Mutations in a nanobody against thioredoxin domain-containing protein 8

The target is thioredoxin domain-containing protein 8 isoform X3 from Diprotodontia, possibly a single domain of it.

Target sequence: MQSIKNMREFENFLKNAGSKLVVVDFSAKWCGPCKRIGPVVHEMAMRYENVVFANVDVDVAAEVACSCQVKAMPTFQMYKESRKVNEYIEWEQPGGY

Starting nanobody, numbered sequentially along the chain: EVQLVESGGGLVQAGGSLGLSCSASGLTSIIFLMGWYRQAPGKQREFVARILIGGLTNYADTVKGRFTISRDNAKNTVYLQMNSLKPEDTAVYYCSSSTLPGETYWGQGTLVTVSS

Structure prediction before any mutation:
């Protein structure tokens, strides 16, 4: 599982994935839910060889997070052939404030 | 062929408890998100609970504190433990599963009836 540090690395990662599904995990070290789900994502990356995983720490690679319009964490974005095809965002129901 | 099979529905008295389960089969993709929705007679289908593959959960306000969602990733099975049931919880409960690319599958539903 690769840590993406800047926009060049992000673009190269998407390009090098070919036809595989790419999963990008947007996280931060201060994000409690990200810490809980991170080990599970790592295990998925080792188990599913037809899917490539990357991590973007939003404090390290803010330009990538901004370019990808990440507004909440954790956020998972799925790419095929360098195009976003799906997104999962953790969000609260109205009463969960 | 993708199949989601719910079980555990039935008749229960108000204040009681009931456990639902839903097993997904026939999927070759990662099931990233599993959830429960319900539809009461004459009403729109509403969200009940959801759980990500890593165990992060979210609940509708109307069930918080009474319902608990969990999942067994090895069995591709999601559970809904319903406690302190009320007549307004009466509905057909639907299981859902969503894959990483974004395909969503639904079960046929299981009826839960809570009598006063």
């Amino acid at each position: 599982m690769q840590s993406i540090k800047n926009m060049r690395e992000f673009e190269n990662f998407l390009k090098n994935a070919g036809s595989k599904l790419v999963v990008v995990d947007f996280s931060a070290k201060w994000c409690g839910p990200c810490k809980r789900i991170g080990p599970v994502v790592h295990e998925m990356a080792m188990r599913y060889e037809n899917v490539v995983f990357a991590n973007v720490d939003v404090d390290v690679a803010a330009e990538v997070a901004c370019s990808c319009q990440v507004k909440a964490m954790p956020t998972f974005q799925m790419y095929k052939e360098s195009r976003k095809v799906n997104e999962y965002i953790e969000w609260e129901q109205p009463g969960g404030y | 062929e993708v199949q989601l099979v719910e079980s555990g529905g039935g008749l229960v008295q108000a204040g009681g408890s009931l456990g639902l389960s839903c097993s997904a089969s026939g999927l070759t993709s990662i099931i990233f998100l599993m959830g429960w929705y319900r539809q009461a007679p004459g009403k729109q289908r509403e969200f009940v609970a959801r759980i990500l593959i890593g165990g992060l959960t979210n609940y509708a306000d109307t069930v918080k504190g009474r319902f608990t969602i969990s999942r067994d990733n090895a069995k591709n099975t999601v559970y809904l433990q319903m406690n302190s049931l009320k007549p307004e919880d009466t509905a057909v409960y639907y299981c859902s599963s969503s894959t990483l690319p974004g395909e969503t599958y639904w079960g046929q539903g299981t009826l839960v009836t809570v009598s006063s």

All structures and effects here are computed, with outcomes drawn from comparing predicted interfaces, and none is measured.

If P101->Y were made in the binder's CDR3, binding would probably improve. Proline and tyrosine both rest against L21 on a target strand, while binder F32 loses touch with target M44. The larger ring may cover the leucine better, though the contacts alone do not explain the gain. This mutant becomes the parent.

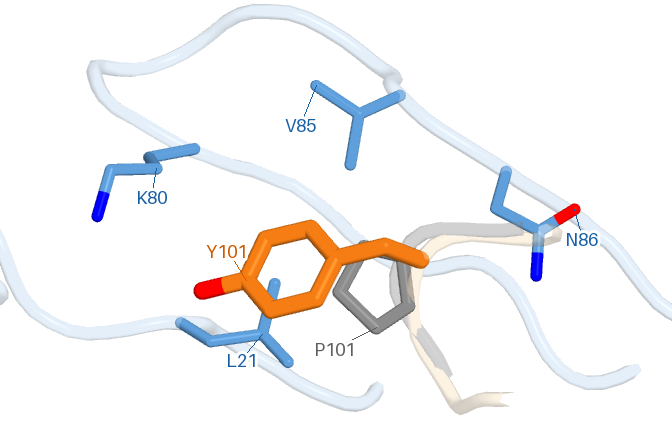
P101->Y near target L21, K80, V85 and N86, with the old side chain in gray, the new one in orange and target residues in blue. These views use one predicted model apiece and draw its polar contacts as dashes; some don't hold up in repeat predictions, and the text doesn't count them.

The binder is changed by G54->D in CDR2, and weaker binding is predicted. Glycine only grazes I37 and V40 on a target helix, and the mutant has no reliable pose. A carboxylate may be unwelcome beside these hydrophobic residues and the nearby target E90. The parent stays.

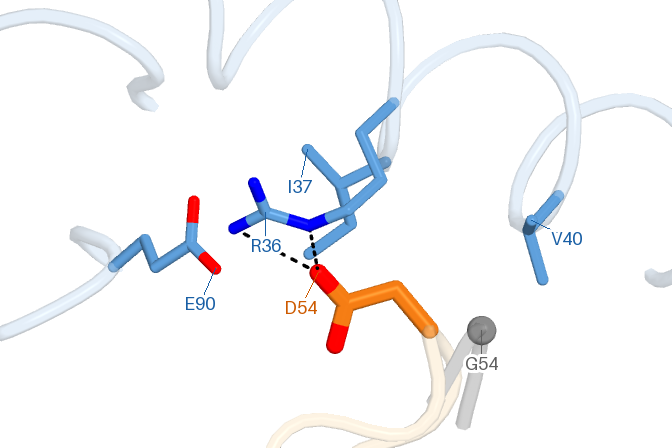
G54->D near target R36, I37, V40 and E90.

The mutant with L52->S and G54->S in CDR2 is classed as affinity-enhancing in the prediction. Binder position 52 gives up target I37, keeps W91 and gains a hydrogen bond to E90. Binder S54 also bonds to E90 and leans on I37. The pose shifts, bringing binder I53 onto target I37 and binder N73 onto target M44, while binder S98 and T99 leave target Y88. Small, neutral hydroxyls plausibly suit the glutamate, though neither mutation can be credited alone. Both pass into the new parent.

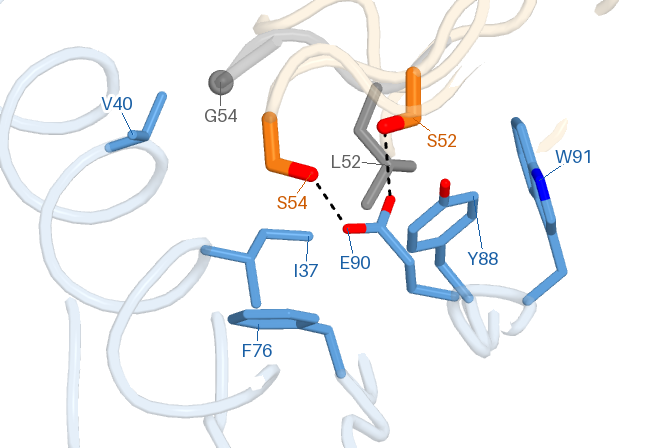
L52->S and G54->S with target I37, V40, F76, Y88, E90 and W91.

S29->F in CDR1 with S52->N appears, in the model, to impair binding greatly. Either residue at binder position 29 only brushes target Y48. Binder N52 hydrogen-bonds to target Y88 and E90 but leaves W91. Binder S54 loses its bond to E90, and binder F32 and I53 come off target M78 and M44, respectively. The longer amide may disturb its neighbors more than new contacts can repay. The parent is kept.

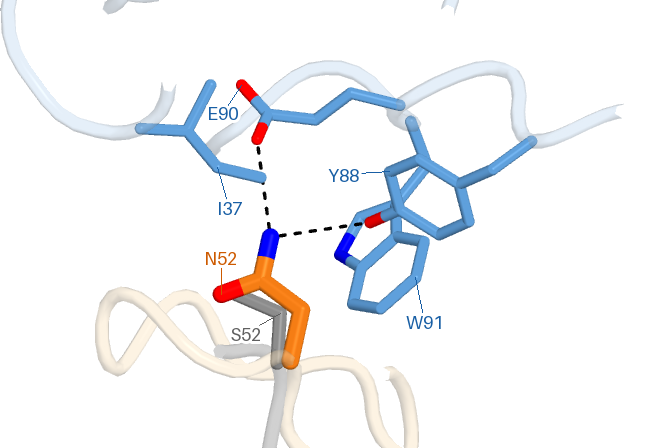
S52->N with target I37, Y88, E90 and W91.

If S52->V and L56->T were made in CDR2, binding would probably be severely compromised. Both parent residues meet target E90 and W91, and the mutant cannot be placed with confidence. Valine cannot supply the serine's hydrogen bond, and threonine offers the tryptophan less hydrophobic surface than leucine, so either could be responsible. Neither is kept.

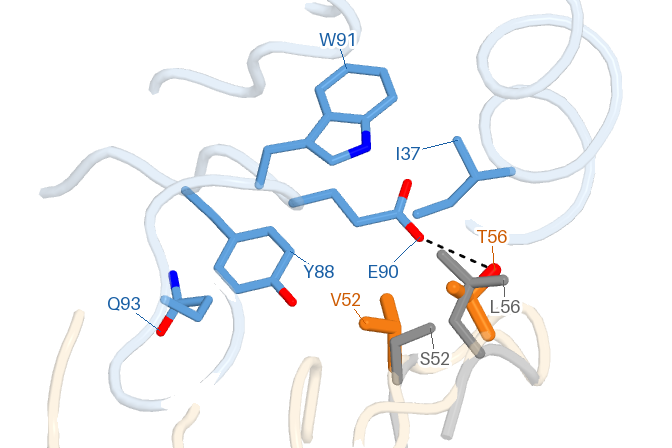
S52->V and L56->T near target I37, Y88, E90, W91 and Q93.

The binder is changed by L27->I in CDR1 and G102->D in CDR3, and the expected result is impaired binding. Binder position 27 remains at the fringe of target Y48, while the aspartate rests against target N86, which glycine hardly reached. These contacts do not explain the loss, although replacing glycine may restrict the loop. The parent is unchanged.

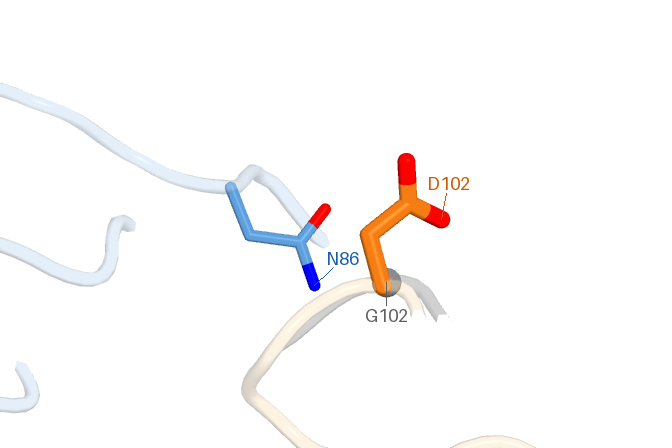
G102->D beside target N86.

The mutant with I53->E and L56->P in CDR2 is predicted to be strongly affinity-reducing. In the parent, binder I53 lies on target I37, V40, V41 and M44, and binder L56 on target E90 and W91. No dependable pose emerges for the mutant. A charge facing the hydrophobic helix is likely costly, and proline may also distort the loop. Both are dropped.

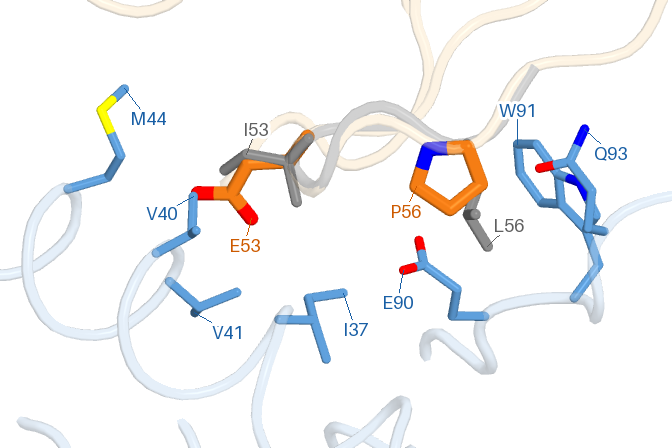
I53->E and L56->P, laid onto the parent's pose, near target I37, V40, V41, M44, E90 and W91.

S54->F with T57->H in CDR2 appears to weaken predicted binding sharply. Phenylalanine trades the hydrogen bond to target E90 for packing across I37, V40, V41, M44 and F76, and histidine loses the threonine's faint contact with target W91. The pose shifts, pulling binder F32 off target V41 and F76 and binder I30 off target A45. The new ring may be competing with F32 for the same surface. The parent stays.

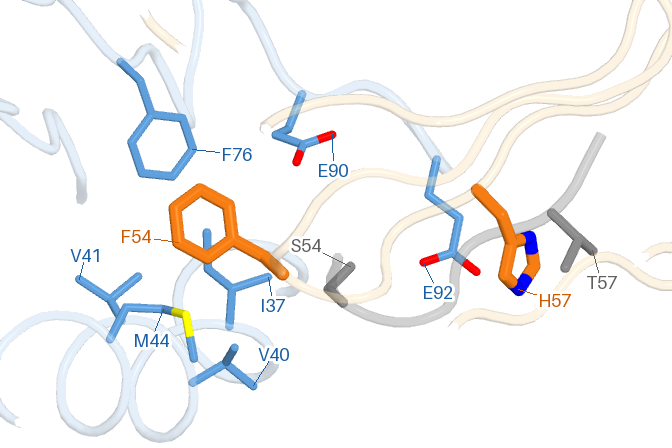
S54->F and T57->H with target I37, V40, V41, M44, F76 and E90.

If R50->K and S54->F were made, binding would probably be much weaker. Binder R50 lies against target W91, as suits a flat guanidinium group beside an aromatic ring, whereas lysine only skims target Y97. Binder F54 again occupies the hydrophobic patch, and the pose moves, separating binder I30 from target M44 and A45 and binder F32 from target V41. The lysine's share of the loss is unknown, and neither mutation is kept.

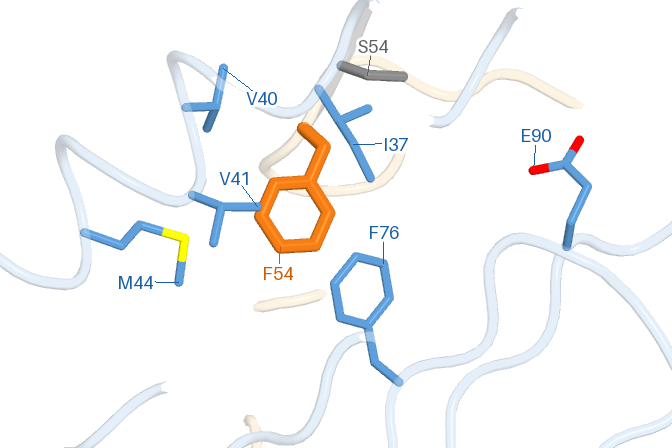
S54->F with target I37, V40, V41, M44, F76 and E90.

The binder is changed by S54->F alone, and a large impairment is predicted. The ring spreads over target I37, V40, V41, M44 and F76 and touches E90 without the serine's hydrogen bond. In the shifted pose, binder I30, F32 and L33 lose target A45, V41 and W91, respectively. This mutation is therefore enough for a large loss, apparently because its extra packing displaces CDR1. Serine remains in the parent.

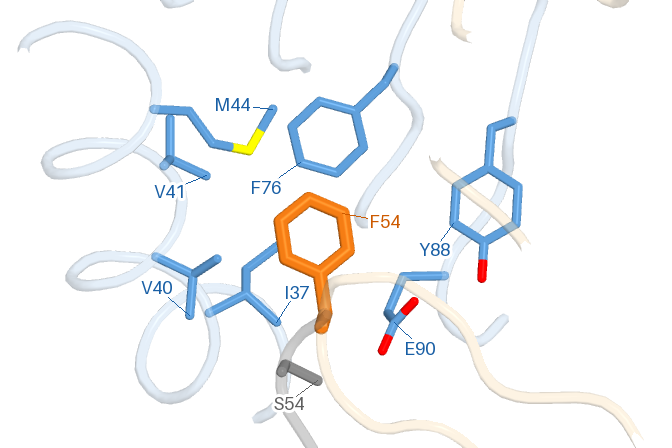
S54->F alone with target I37, V40, V41, M44, F76, Y88 and E90.

The mutant with L56->Y and Y101->F is computed to be affinity-reducing. Binder Y56 keeps target E90 and W91 and adds P33, while binder F101 keeps target L21 and adds M44 and Y48. The binder slides, so that its I30 and F32 move onto target V40, with I30 leaving A45 and Y48 and F32 leaving V41. The added contacts seem to come at the price of a poorer fit for CDR1. The parent is retained.

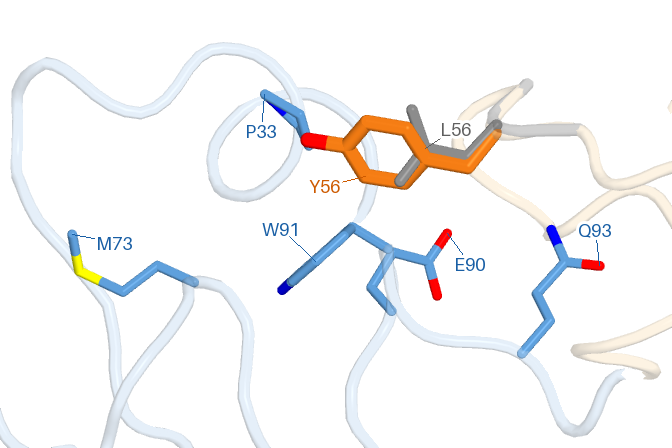
L56->Y, with the parent laid onto the new pose, near target P33, M73, E90 and W91.

I53->R with Y101->L appears to impair binding in the model. Of the target helix residues that isoleucine covers, arginine keeps only V40. Binder L101 leaves target L21 for M44 and Y48, and the nanobody docks differently. Charge at position 53 again looks ill suited to this surface, but the loss of the tyrosine may matter too. Neither is carried forward.

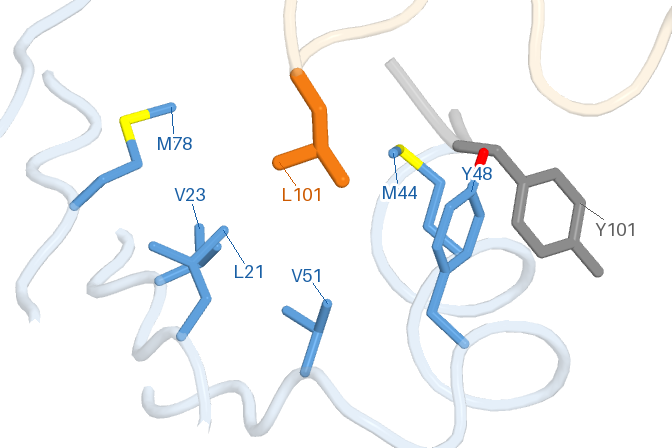
Y101->L, with the parent laid onto the new pose, near target L21, V23, M44, Y48, V51 and M78.

If T28->A were made in CDR1, binding would probably be about the same. Binder T28 makes a backbone hydrogen bond to target N50, whereas alanine only brushes target Y48. This suggests that neither the threonine side chain nor that bond contributes much. The parent keeps T28.

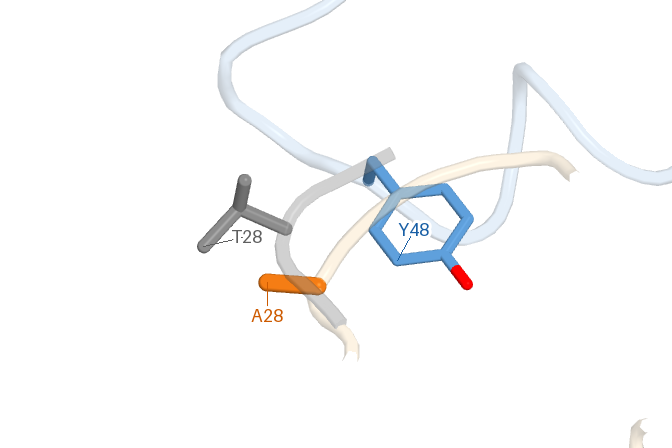
T28->A beside target Y48.

The binder is changed by S29->R and L33->P in CDR1, and the prediction is a steep drop in binding. Arginine turns a marginal contact with target Y48 into packing and a backbone hydrogen bond. Proline meets target Y88 in place of W91, while binder F32 loses target V41 and F76 and binder I30 loses target A45. A rigid proline next to F32 may misalign it, though the mutations are not separated here. Both are dropped.

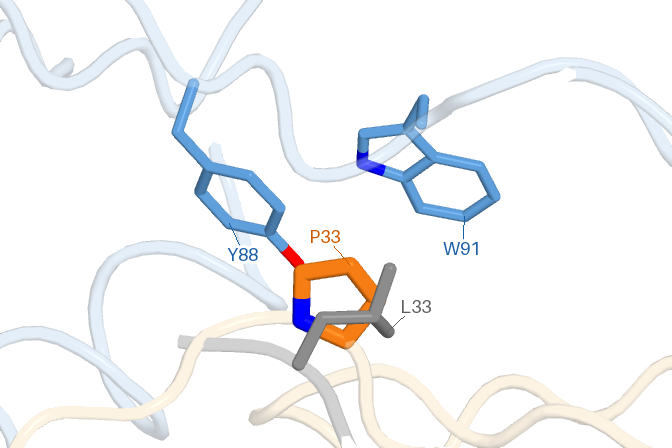
L33->P with target Y88 and W91.

The mutant with I30->G in CDR1 and S52->L is classed as strongly affinity-reducing by prediction. Glycine gives up the isoleucine's packing on target M44, A45 and Y48. Leucine touches target E90 but cannot hydrogen-bond to it, and leaves W91. As the pose shifts, binder S98 and T99 return to target Y88, but binder L33 and R50 lose target W91 and binder F32 loses target V41. The weaker hold around E90 and W91 is a plausible cause. The parent stays.

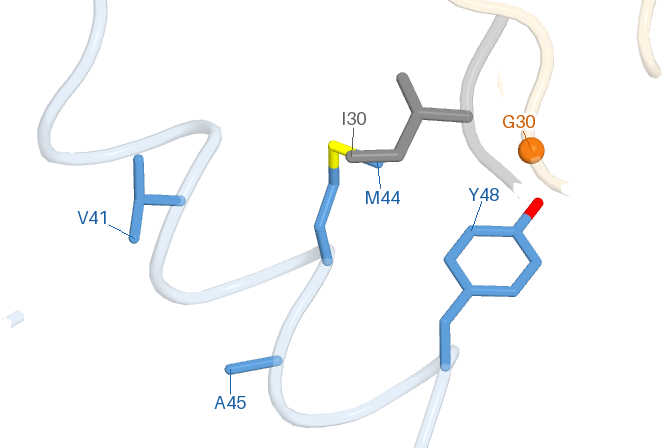
I30->G with target V41, M44, A45 and Y48.

L27->I with S52->F appears to reduce modelled binding greatly. Binder I27 makes no lasting contact, and binder F52 presses on target E90, losing both the hydrogen bond and W91. The pose moves, taking binder F32 off target V41 and M78. Every replacement of S52 has accompanied a large loss, which suggests a need for a small polar residue, although each came with another mutation. The parent is unchanged.

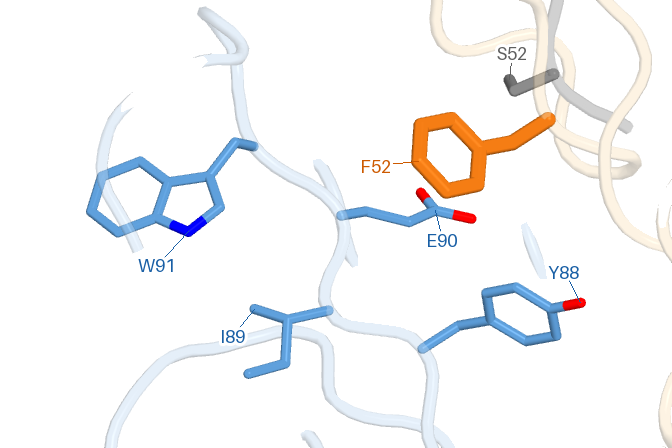
S52->F with target Y88, I89, E90 and W91.

If I30->G and I31->M were made in CDR1, binding would probably be improved. Glycine again surrenders the packing on the target helix, and methionine only just reaches target M44, where I31 had no stable contact. Elsewhere, binder L27 settles on target Y48 and binder S54 gains a hydrogen bond to target R36, while binder F32, I53 and L100 lose target F76, I37 and M78, respectively. The gain may come from the loop resettling, and it suggests that S52->L drove the earlier loss with I30->G. Both mutations enter the new parent.

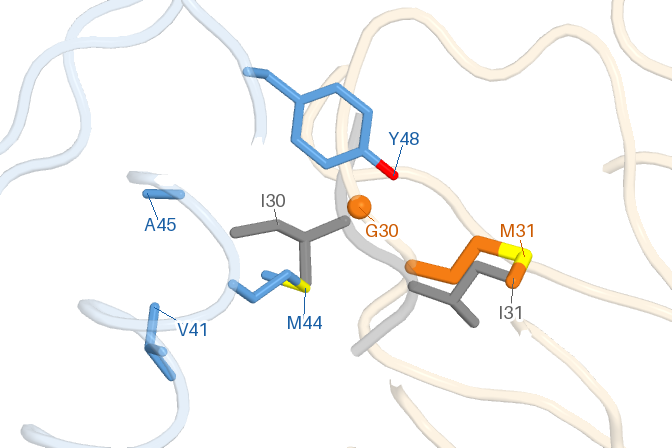
I30->G and I31->M with target V41, M44, A45 and Y48.

The binder is changed by Y101->W, and a severe impairment is expected. In this parent, tyrosine rests on target L21 and hydrogen-bonds to target N50. Tryptophan loses that bond, spreads over target L21, V23, M44, Y48 and V51, and makes a backbone bond to N86. The pose shifts, breaking the backbone bonds from binder T28 and S29 to target N50 and Y48 and moving binder F32 off target V41. The larger ring seems to push CDR1 aside, and tyrosine is kept.

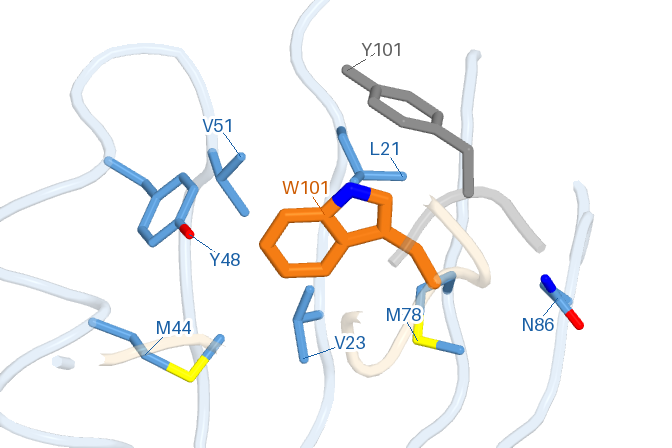
Y101->W with target L21, V23, M44, Y48, V51, M78 and N86.

The mutant with F32->V in CDR1 and L100->F in CDR3 is predicted to be strongly affinity-reducing. In the parent, binder F32 spans target V41, M78 and Y88, while binder L100 sits on target L21 and makes a backbone hydrogen bond to N86. The mutant has no trustworthy pose. Valine is probably too short to bridge helix and strands, and phenylalanine may crowd position 100. Neither is kept.

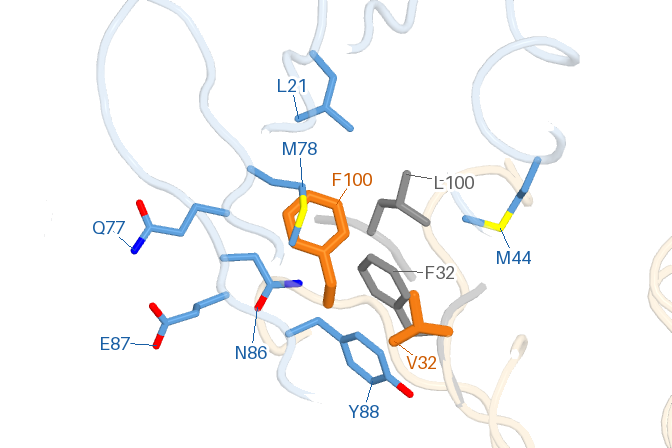
F32->V and L100->F, laid onto the parent's pose, near target L21, M44, M78, N86 and Y88.

The best design carries I30->G, I31->M, L52->S, G54->S and P101->Y. It has a confidently modelled interface and is predicted to bind far better than the starting nanobody.

Final sequence: EVQLVESGGGLVQAGGSLGLSCSASGLTSGMFLMGWYRQAPGKQREFVARISISGLTNYADTVKGRFTISRDNAKNTVYLQMNSLKPEDTAVYYCSSSTLYGETYWGQGTLVTVSS

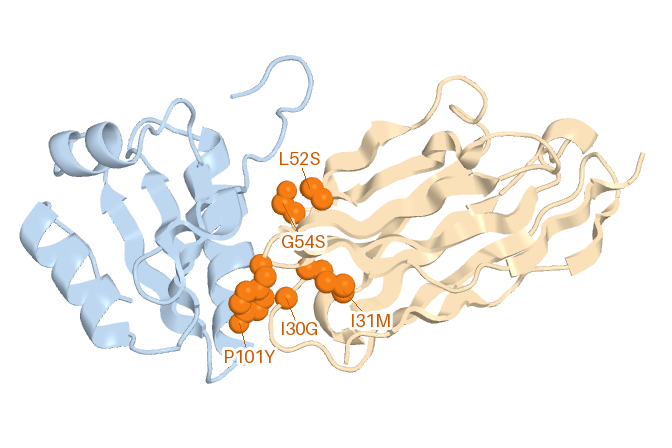
The final complex, with the target in pale blue, the binder in pale orange and side chains that differ from the start as orange spheres.

For this target, the predictions favor hydrophobic residues on the helix and strands, with small hydrogen-bonding residues beside E90. An aromatic ring at binder position 32 spans target V41, M78 and Y88, and an aliphatic residue at binder position 53 covers target V41 and M44. Serines at binder positions 52 and 54 bond to target E90, with S54 also reaching R36. Binder L33, R50, L56 and N58 gather around target W91. Binder L100 and Y101 cover target L21 and bond to N86 and N50, respectively, while binder positions 27 to 29 meet target Y48 and N50, mostly through the backbone. Binder position 28 tolerates alanine, and position 30 can be glycine when paired with M31.

The clearest mutations to avoid, each predicted to weaken binding on its own, are aspartate or phenylalanine at binder position 54 and tryptophan at 101. Evidence from paired mutations also argues against anything larger than serine at 52, charge at 53, proline at 33 or 56, and a small residue at 32. Extra bulk tends to be disfavored when it moves F32 off target V41, even if the new side chain itself touches more of the target.